Researcher: The target is a thioredoxin domain-containing protein from Actinomycetes, possibly a single domain of it: MRPGQRIPGVGGRTHHGEEFALHDLAGAPSLVMFYPYAFSRVCGTELSAVYAAAGEFERIGARVVAISCDSLHALRAYAQEISGGEGLPFDLVSDFWPHGEIARACGAFDASRGAPTRTSYVLDPQLVIRHVHHVPSDRSRDLQEALAELAGLT

The starting design is a 67-residue minibinder: NNEEKELERKVKEVIKKLKEMHEEGSIDAHHLIFLYNRLMDFLDEKGMEEAAMLVLEERMEAVKEMQ

Modelled complex:
Amino acid sequence: MRPGQRIPGVGGRTHHGEEFALHDLAGAPSLVMFYPYAFSRVCGTELSAVYAAAGEFERIGARVVAISCDSLHALRAYAQEISGGEGLPFDLVSDFWPHGEIARACGAFDASRGAPTRTSYVLDPQLVIRHVHHVPSDRSRDLQEALAELAGLT
Amino acid sequence: NNEEKELERKVKEVIKKLKEMHEEGSIDAHHLIFLYNRLMDFLDEKGMEEAAMLVLEERMEAVKEMQ
Repeated sequence: MRPGQRIPGVGGRTHHGEEFALHDLAGAPSLVMFYPYAFSRVCGTELSAVYAAAGEFERIGARVVAISCDSLHALRAYAQEISGGEGLPFDLVSDFWPHGEIARACGAFDASRGAPTRTSYVLDPQLVIRHVHHVPSDRSRDLQEALAELAGLT
Repeated sequence: NNEEKELERKVKEVIKKLKEMHEEGSIDAHHLIFLYNRLMDFLDEKGMEEAAMLVLEERMEAVKEMQ
């Protein structure tokens, strides 16, 4: 998807087992992070950085969700690992069933792998895409760039 | 209990078969990870938490080996 497009109204379940739809992000700027697999090295680095920056997201009033085609069981365990058992201040969303429905609707699905691409969308409070970040499988996304972009949308 | 131990034994047999299929080249790593996630979903629906944890351990190893 491209800047100026509105994020689609698809959803899944959070790692807490709660229903979630992308439309639930309305009312604040948001970061939507797609990633291929829970427990991968690069995703672990990125999501640990988001966890460490939780105070910055709160200060600017921005929301974060991270989306992969993993089962709820896998995502519950991943949240525990990232937070060291202290609780994750953002949601991990399962896109496992229907398989990749969210990532496909957002143009962030790799059908050859059956997993999301490493794509992030920076959304304004009306769910309009303002920035797109896409990196190869071996590179981390720049969290400080995303934070600056989110801060400019509050 | 003996029922849970028998179900865990069956899950271990399924894991062994999936790993053999992957080693033989019948399925690739992406399919293996997909099948592990599907198995974990099924076990979660049946309330078989310990068996789901066994599958999770194998799924985590499969992801590490792919990197």

Where do they meet?

Modeller: The site combines the target's loop residues Y37 to S40, C69 to S71, F96, H99, S112 and R113 with helical residues including H73, A74 and R76. The binder lays its second and third helices across it. All structures and outcomes here are computed predictions, with no experimental check.

Researcher: The start is our running best. What do A52Y and R59Q, both in helix 3, do?

Modeller: The variant ranks about the same, so neither is kept. Y52 rests against target H73, as alanine does. Q59 trades arginine's salt bridge with target D70 and hydrogen bond to the target's A38 backbone for a hydrogen bond to D70. Nearby packing shifts, and binder D44 loses its salt bridge with target R76.

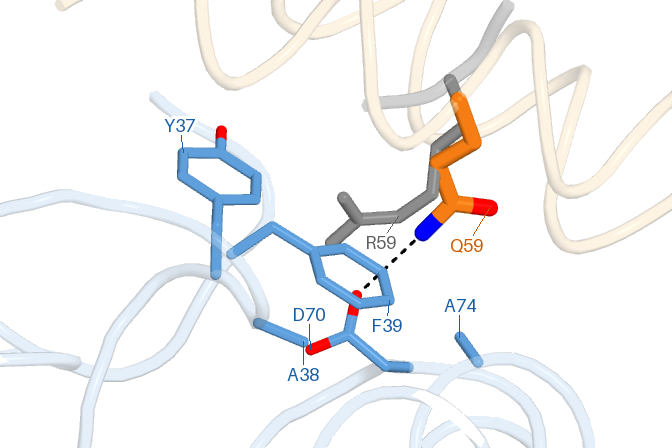
R59Q near target A38 and D70, with the old side chain gray, the new one orange and target residues blue. These views use one predicted model apiece and draw its polar contacts as dashes; the text counts only contacts that most of the models share.

Researcher: And R38I in helix 2 with M66I in helix 3?

Modeller: That pair ranks far worse. The isoleucines still touch target F96 and Y37 respectively, but binder N37 loses its packing against target D70 and S71 and a hydrogen bond to S71. Disturbing N37 may be the cost, though neither substitution can be singled out.

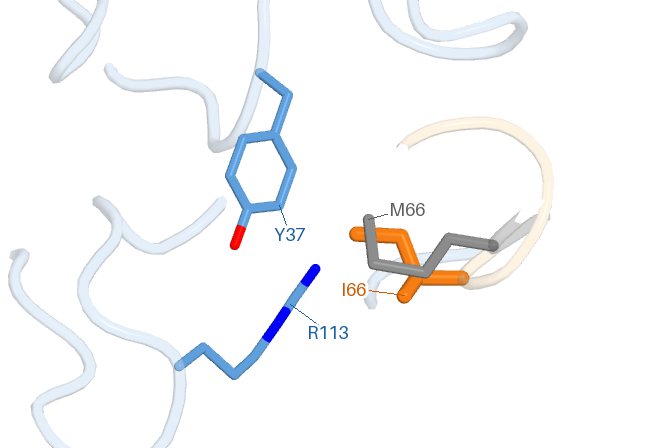
M66I beside target Y37 and R113.

Researcher: What about L7I and M48Y?

Modeller: Together they are predicted to be harmless, with no gain to carry forward. Position 7 lies in the binder's first helix and 48 in a loop, and neither has a lasting contact with the target before or after.

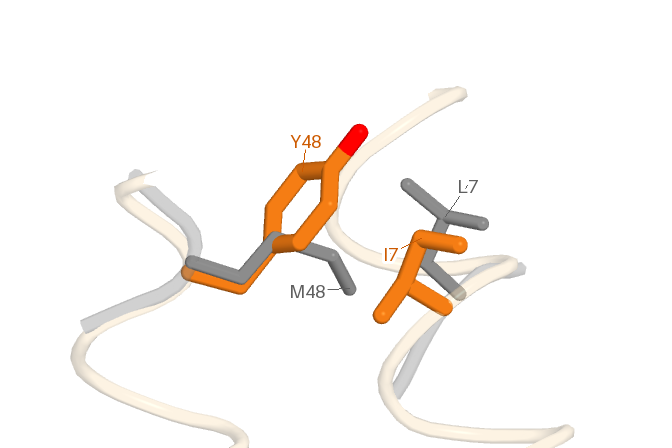
L7I and M48Y, with no target residue close enough to draw.

Researcher: How does H30W in helix 2 fare?

Modeller: It ranks worse. Histidine hydrogen-bonds to target Y37 and lies against Y37 and R113. Tryptophan also reaches target P36 and A115, but the hydrogen bond disappears and binder I33 loses touch with Y37. Broader coverage apparently fails to repay those losses.

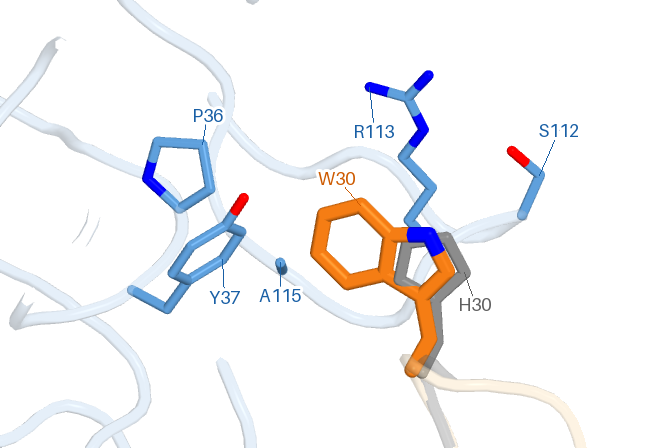
H30W among target P36, Y37, R113 and A115.

Researcher: Further along that helix, what does M40A do?

Modeller: It is predicted to destabilize the complex greatly. Methionine leans on target H73, whereas alanine only grazes S71 and H73, and binder D41 loses contact with target F96. A methyl group is probably too short to fill this space.

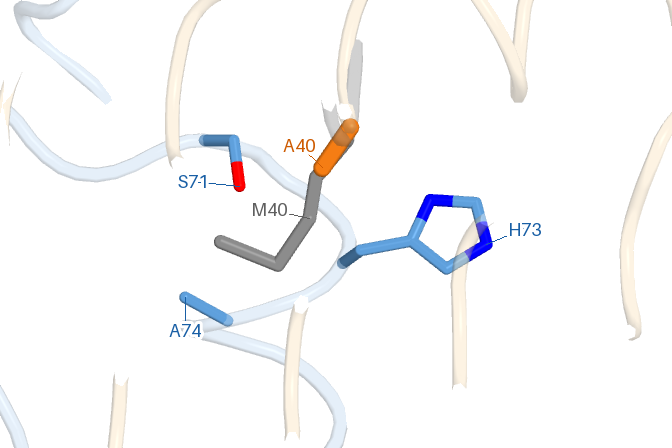
M40A facing target S71, H73 and A74.

Researcher: And M40H?

Modeller: This variant also ranks far worse. It cannot be placed reliably on the target, so there are no new contacts to interpret. A rigid, polar ring may be a poor substitute for methionine's flexible, nonpolar chain against target H73.

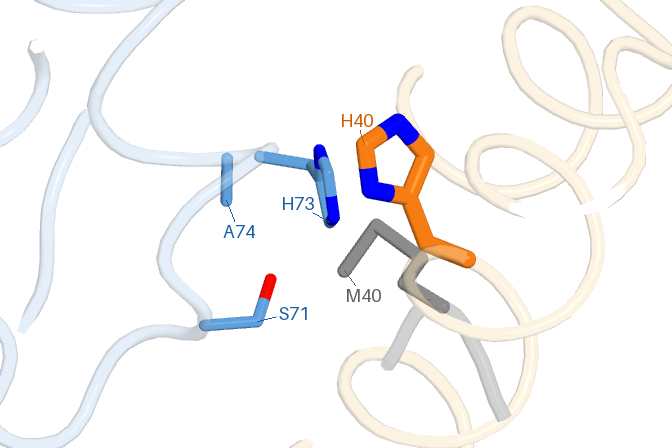
M40H with target S71, H73 and A74.

Researcher: What happens with M53D in helix 3?

Modeller: It ranks far better and becomes the running best. Methionine here hardly reaches target H73, while aspartate forms a hydrogen bond with it. A carboxylate is a good acceptor for a histidine ring's NH, which plausibly explains the gain, even though binder D41 loses contact with target S71.

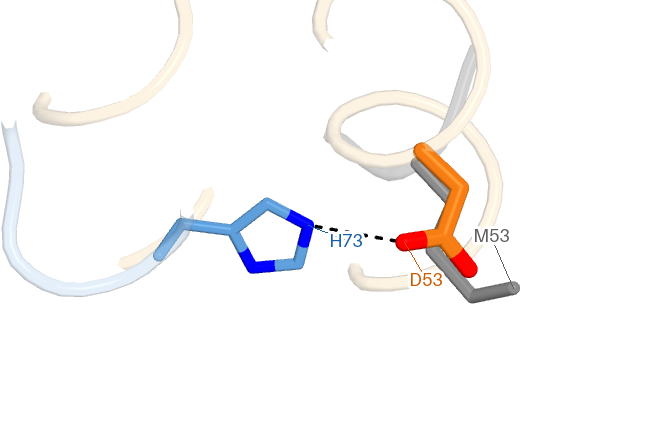
M53D next to target H73.

Researcher: With D53 in place, what do D41H in helix 2 and V63W in helix 3 do?

Modeller: They are predicted to be very harmful together. Binder H41 keeps the contact with target F96 and adds W97, while W63 touches target Y37 and S40, as valine does. Binder L56 also gains target F39. These contacts don't explain the drop, though the extra bulk may fit poorly.

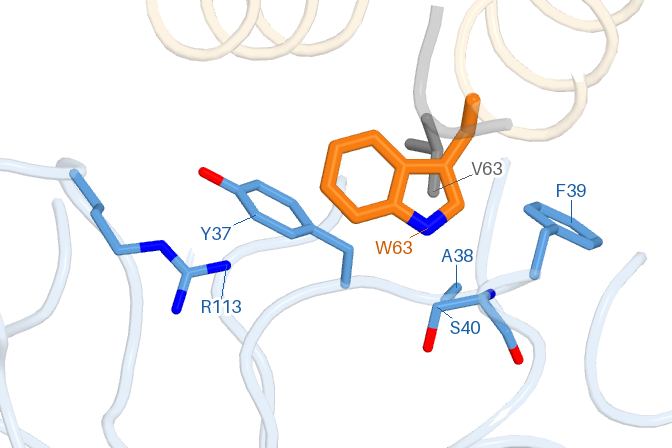
V63W near target Y37, F39 and S40.

Researcher: What about V63F alone?

Modeller: That ranks far worse too. Phenylalanine retains valine's contacts with target Y37 and S40 and adds F39. With both aromatic replacements appearing in much poorer variants, I infer that this target loop suits a compact side chain.

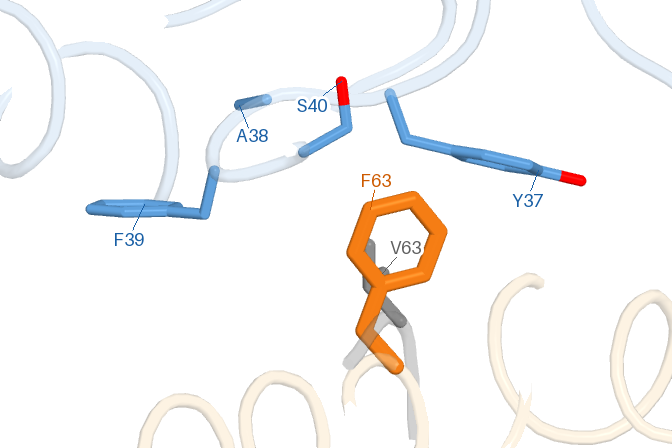
V63F beside target Y37, A38, F39 and S40.

Researcher: And M40F with L56Y, in helices 2 and 3?

Modeller: The prediction is a strongly destabilized complex, with no dependable placement of the binder. In the running best, M40 and L56 both touch target H73, and L56 also meets A74. Two aromatic rings might crowd that patch, but their separate effects are unknown.

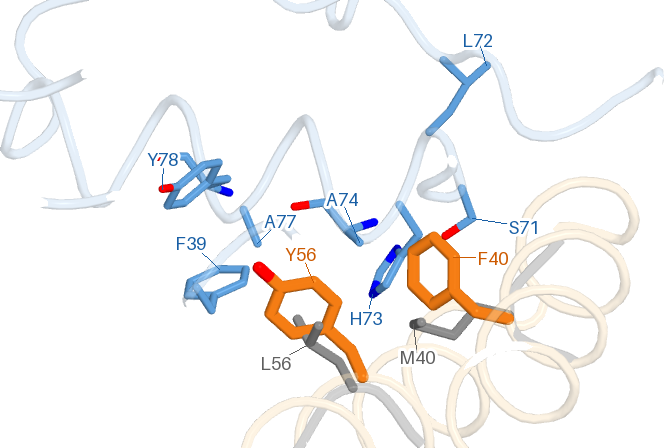
L56Y and M40F, overlaid on the earlier design's pose, near target H73, A74 and A77.

Researcher: How do D44M in helix 2 and R59F in helix 3 fare?

Modeller: The pair is predicted to be helpful, and both join D53 in the running best. M44 gives up the salt bridge with target R76 and settles against H73. F59 gives up the salt bridge with target D70 and the hydrogen bond to A38's backbone, and instead contacts target A38, F39 and A74. That nonpolar patch plausibly suits a phenyl ring, although this variant alone cannot divide the credit.

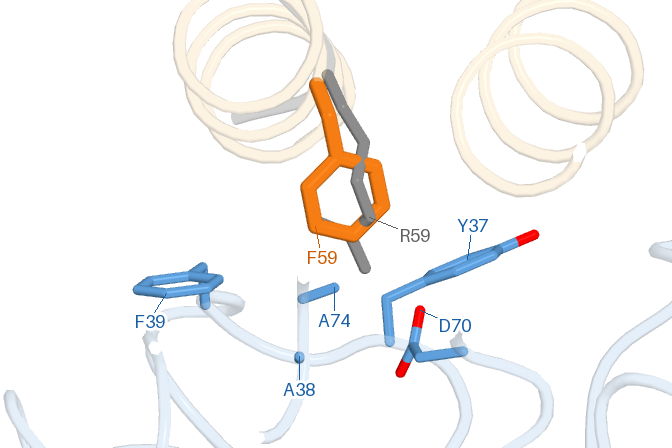
R59F among target A38, F39, D70 and A74.

Researcher: What does M60K do next door?

Modeller: The ranking hardly moves, so methionine stays. Both side chains lie against target F39, and lysine's hydrocarbon stretch probably supplies similar packing.

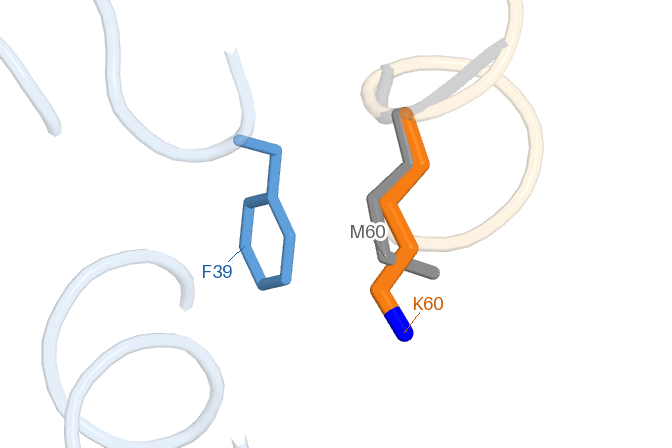
M60K beside target F39.

Researcher: And M60K combined with the reversal M44D?

Modeller: This ranks about level with the running best and is not adopted. D44 regains the salt bridge with target R76 while touching H73, and K60 stays against target F39. Binder M40 picks up target A74 as F59 loses it, and binder H30 loses its packing on target Y37. The gains and losses may offset one another.

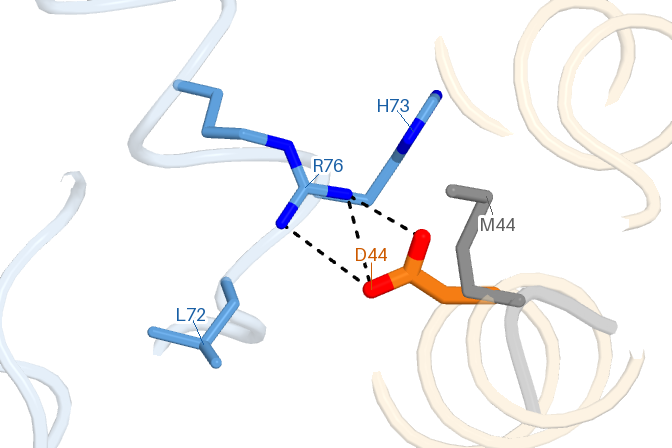
M44D near target L72, H73 and R76.

Researcher: What about F34H in helix 2?

Modeller: It is predicted to be harmless but no improvement, so F34 remains. Histidine preserves the packing against target F96 and H99 and adds a hydrogen bond to H99. Either flat ring seems to serve, and the new bond may only repay the cost of taking a polar group out of water.

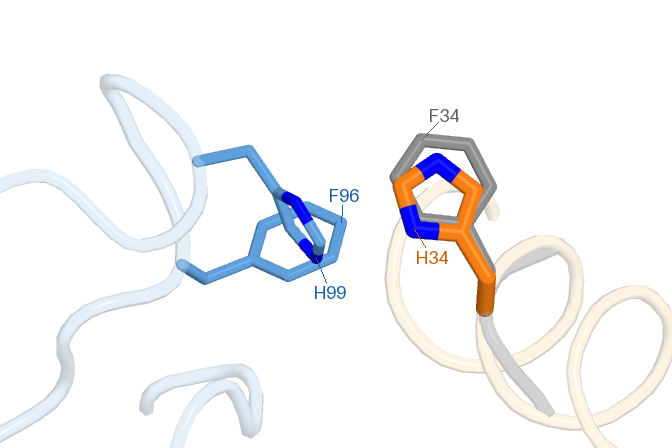
F34H facing target F96 and H99.

Researcher: How does M44D fare alongside M66V?

Modeller: The rank is essentially unchanged, and the running best stands. D44 exchanges contact with target H73 for the R76 salt bridge, and binder M40 gains target A74. V66 touches target Y37 as methionine does. Tolerance of a branched residue here hints that R38I was the costlier partner of M66I, but valine is not isoleucine, so that remains uncertain.

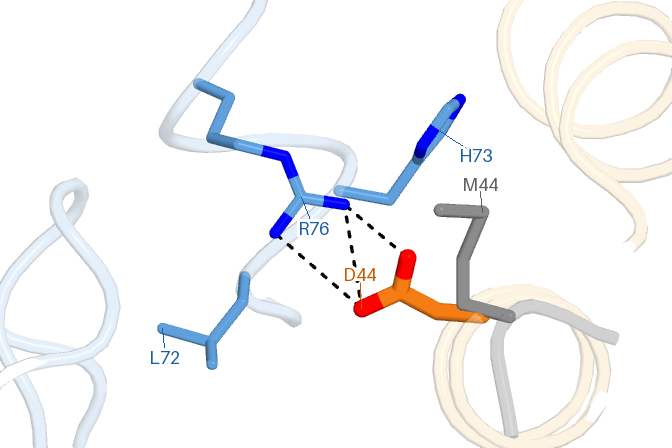
M44D with target L72, H73 and R76.

Researcher: And M44D by itself?

Modeller: It ranks about the same, so M44 is retained. Again the salt bridge with target R76 replaces packing on H73 and binder M40 gains target A74, while binder H30 loses packing against target Y37. Since undoing D44M alone makes little difference, R59F probably accounts for that pair's improvement.

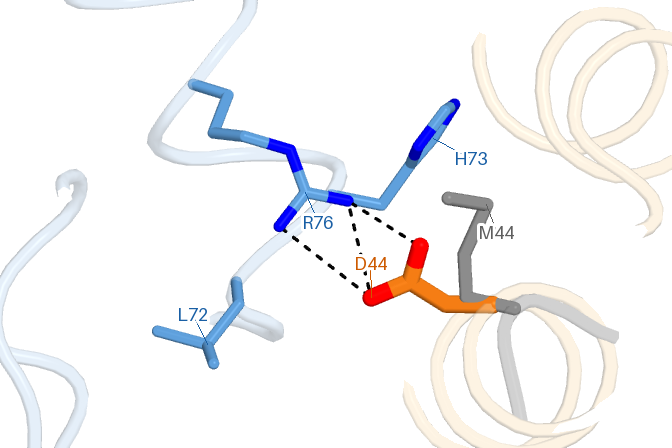
M44D beside target H73 and R76.

Researcher: What do N37A and R38P do in helix 2?

Modeller: They rank far worse. Both positions still touch target F96, but alanine loses asparagine's hydrogen bonds to target D70 and S71, including the S71 backbone. Binder H30, F34 and F59 also lose packing against target Y37, F96 and A38 respectively. Proline lacks the backbone NH that a helix relies on, so distortion, the missing hydrogen bonds or both could be responsible.

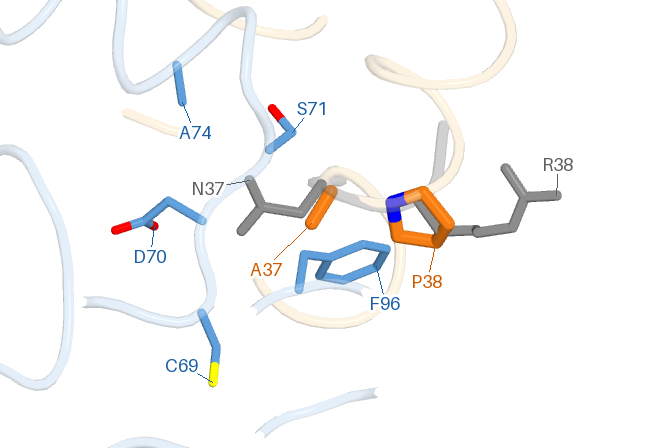
N37A and R38P near target D70, S71 and F96.

Researcher: And E49L in helix 3?

Modeller: The substitution is predicted to be neutral and is not kept. Glutamate and leucine each only brush target H73, which suggests that this position contributes little to the interface.

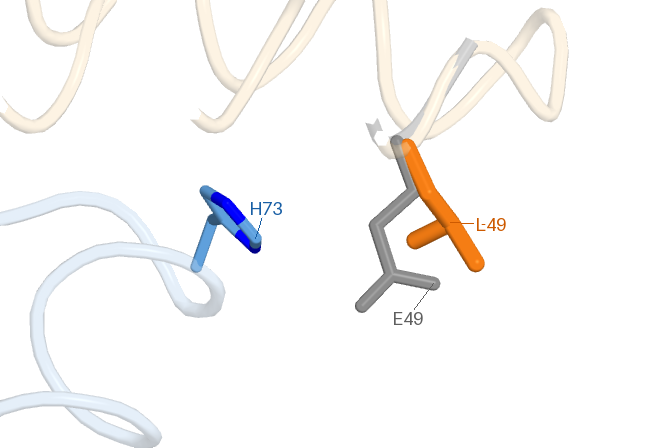
E49L near target H73.

Researcher: Which design is best overall?

Modeller: The one carrying D44M, M53D and R59F. It ranks far better than the start, and its interface is predicted with confidence: NNEEKELERKVKEVIKKLKEMHEEGSIDAHHLIFLYNRLMDFLMEKGMEEAADLVLEEFMEAVKEMQ

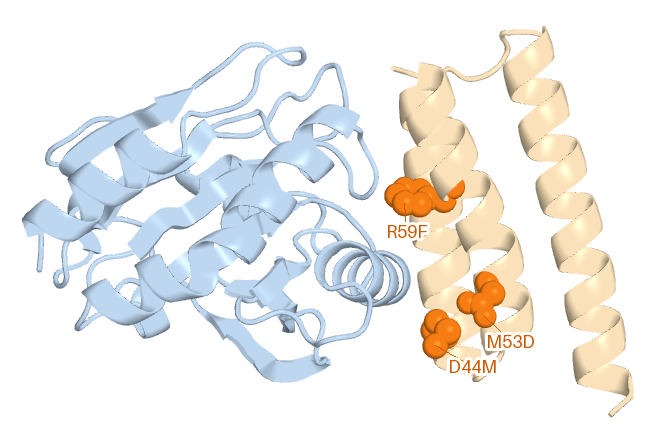
The final complex, with the target pale blue, the binder pale orange and the side chains changed by D44M, M53D and R59F as orange spheres.

Researcher: So what does this target want from a binder?

Modeller: Around target H73, the predictions favor a flexible, nonpolar methionine at binder position 40 and a hydrogen-bond acceptor, aspartate, at 53, with L56 packing alongside. Against target A38, F39 and A74, they appear to favor phenylalanine at 59, even at the price of a salt bridge. Near target Y37, they favor a hydrogen-bonding histidine at 30 and a compact valine at 63. Binder N37's hydrogen bonds to target D70 and S71 look worth preserving, though no variant changes N37 alone.

There is more freedom elsewhere in the binder: phenylalanine or histidine at 34, methionine or aspartate at 44, methionine or lysine at 60, and probably methionine or valine at 66. The predictions argue against alanine or rings at 40, aromatic bulk at 63, tryptophan at 30 and, less certainly, isoleucine or proline at 38. They reward side chains whose size and chemistry match the patch they face, and touching more of the target is not enough.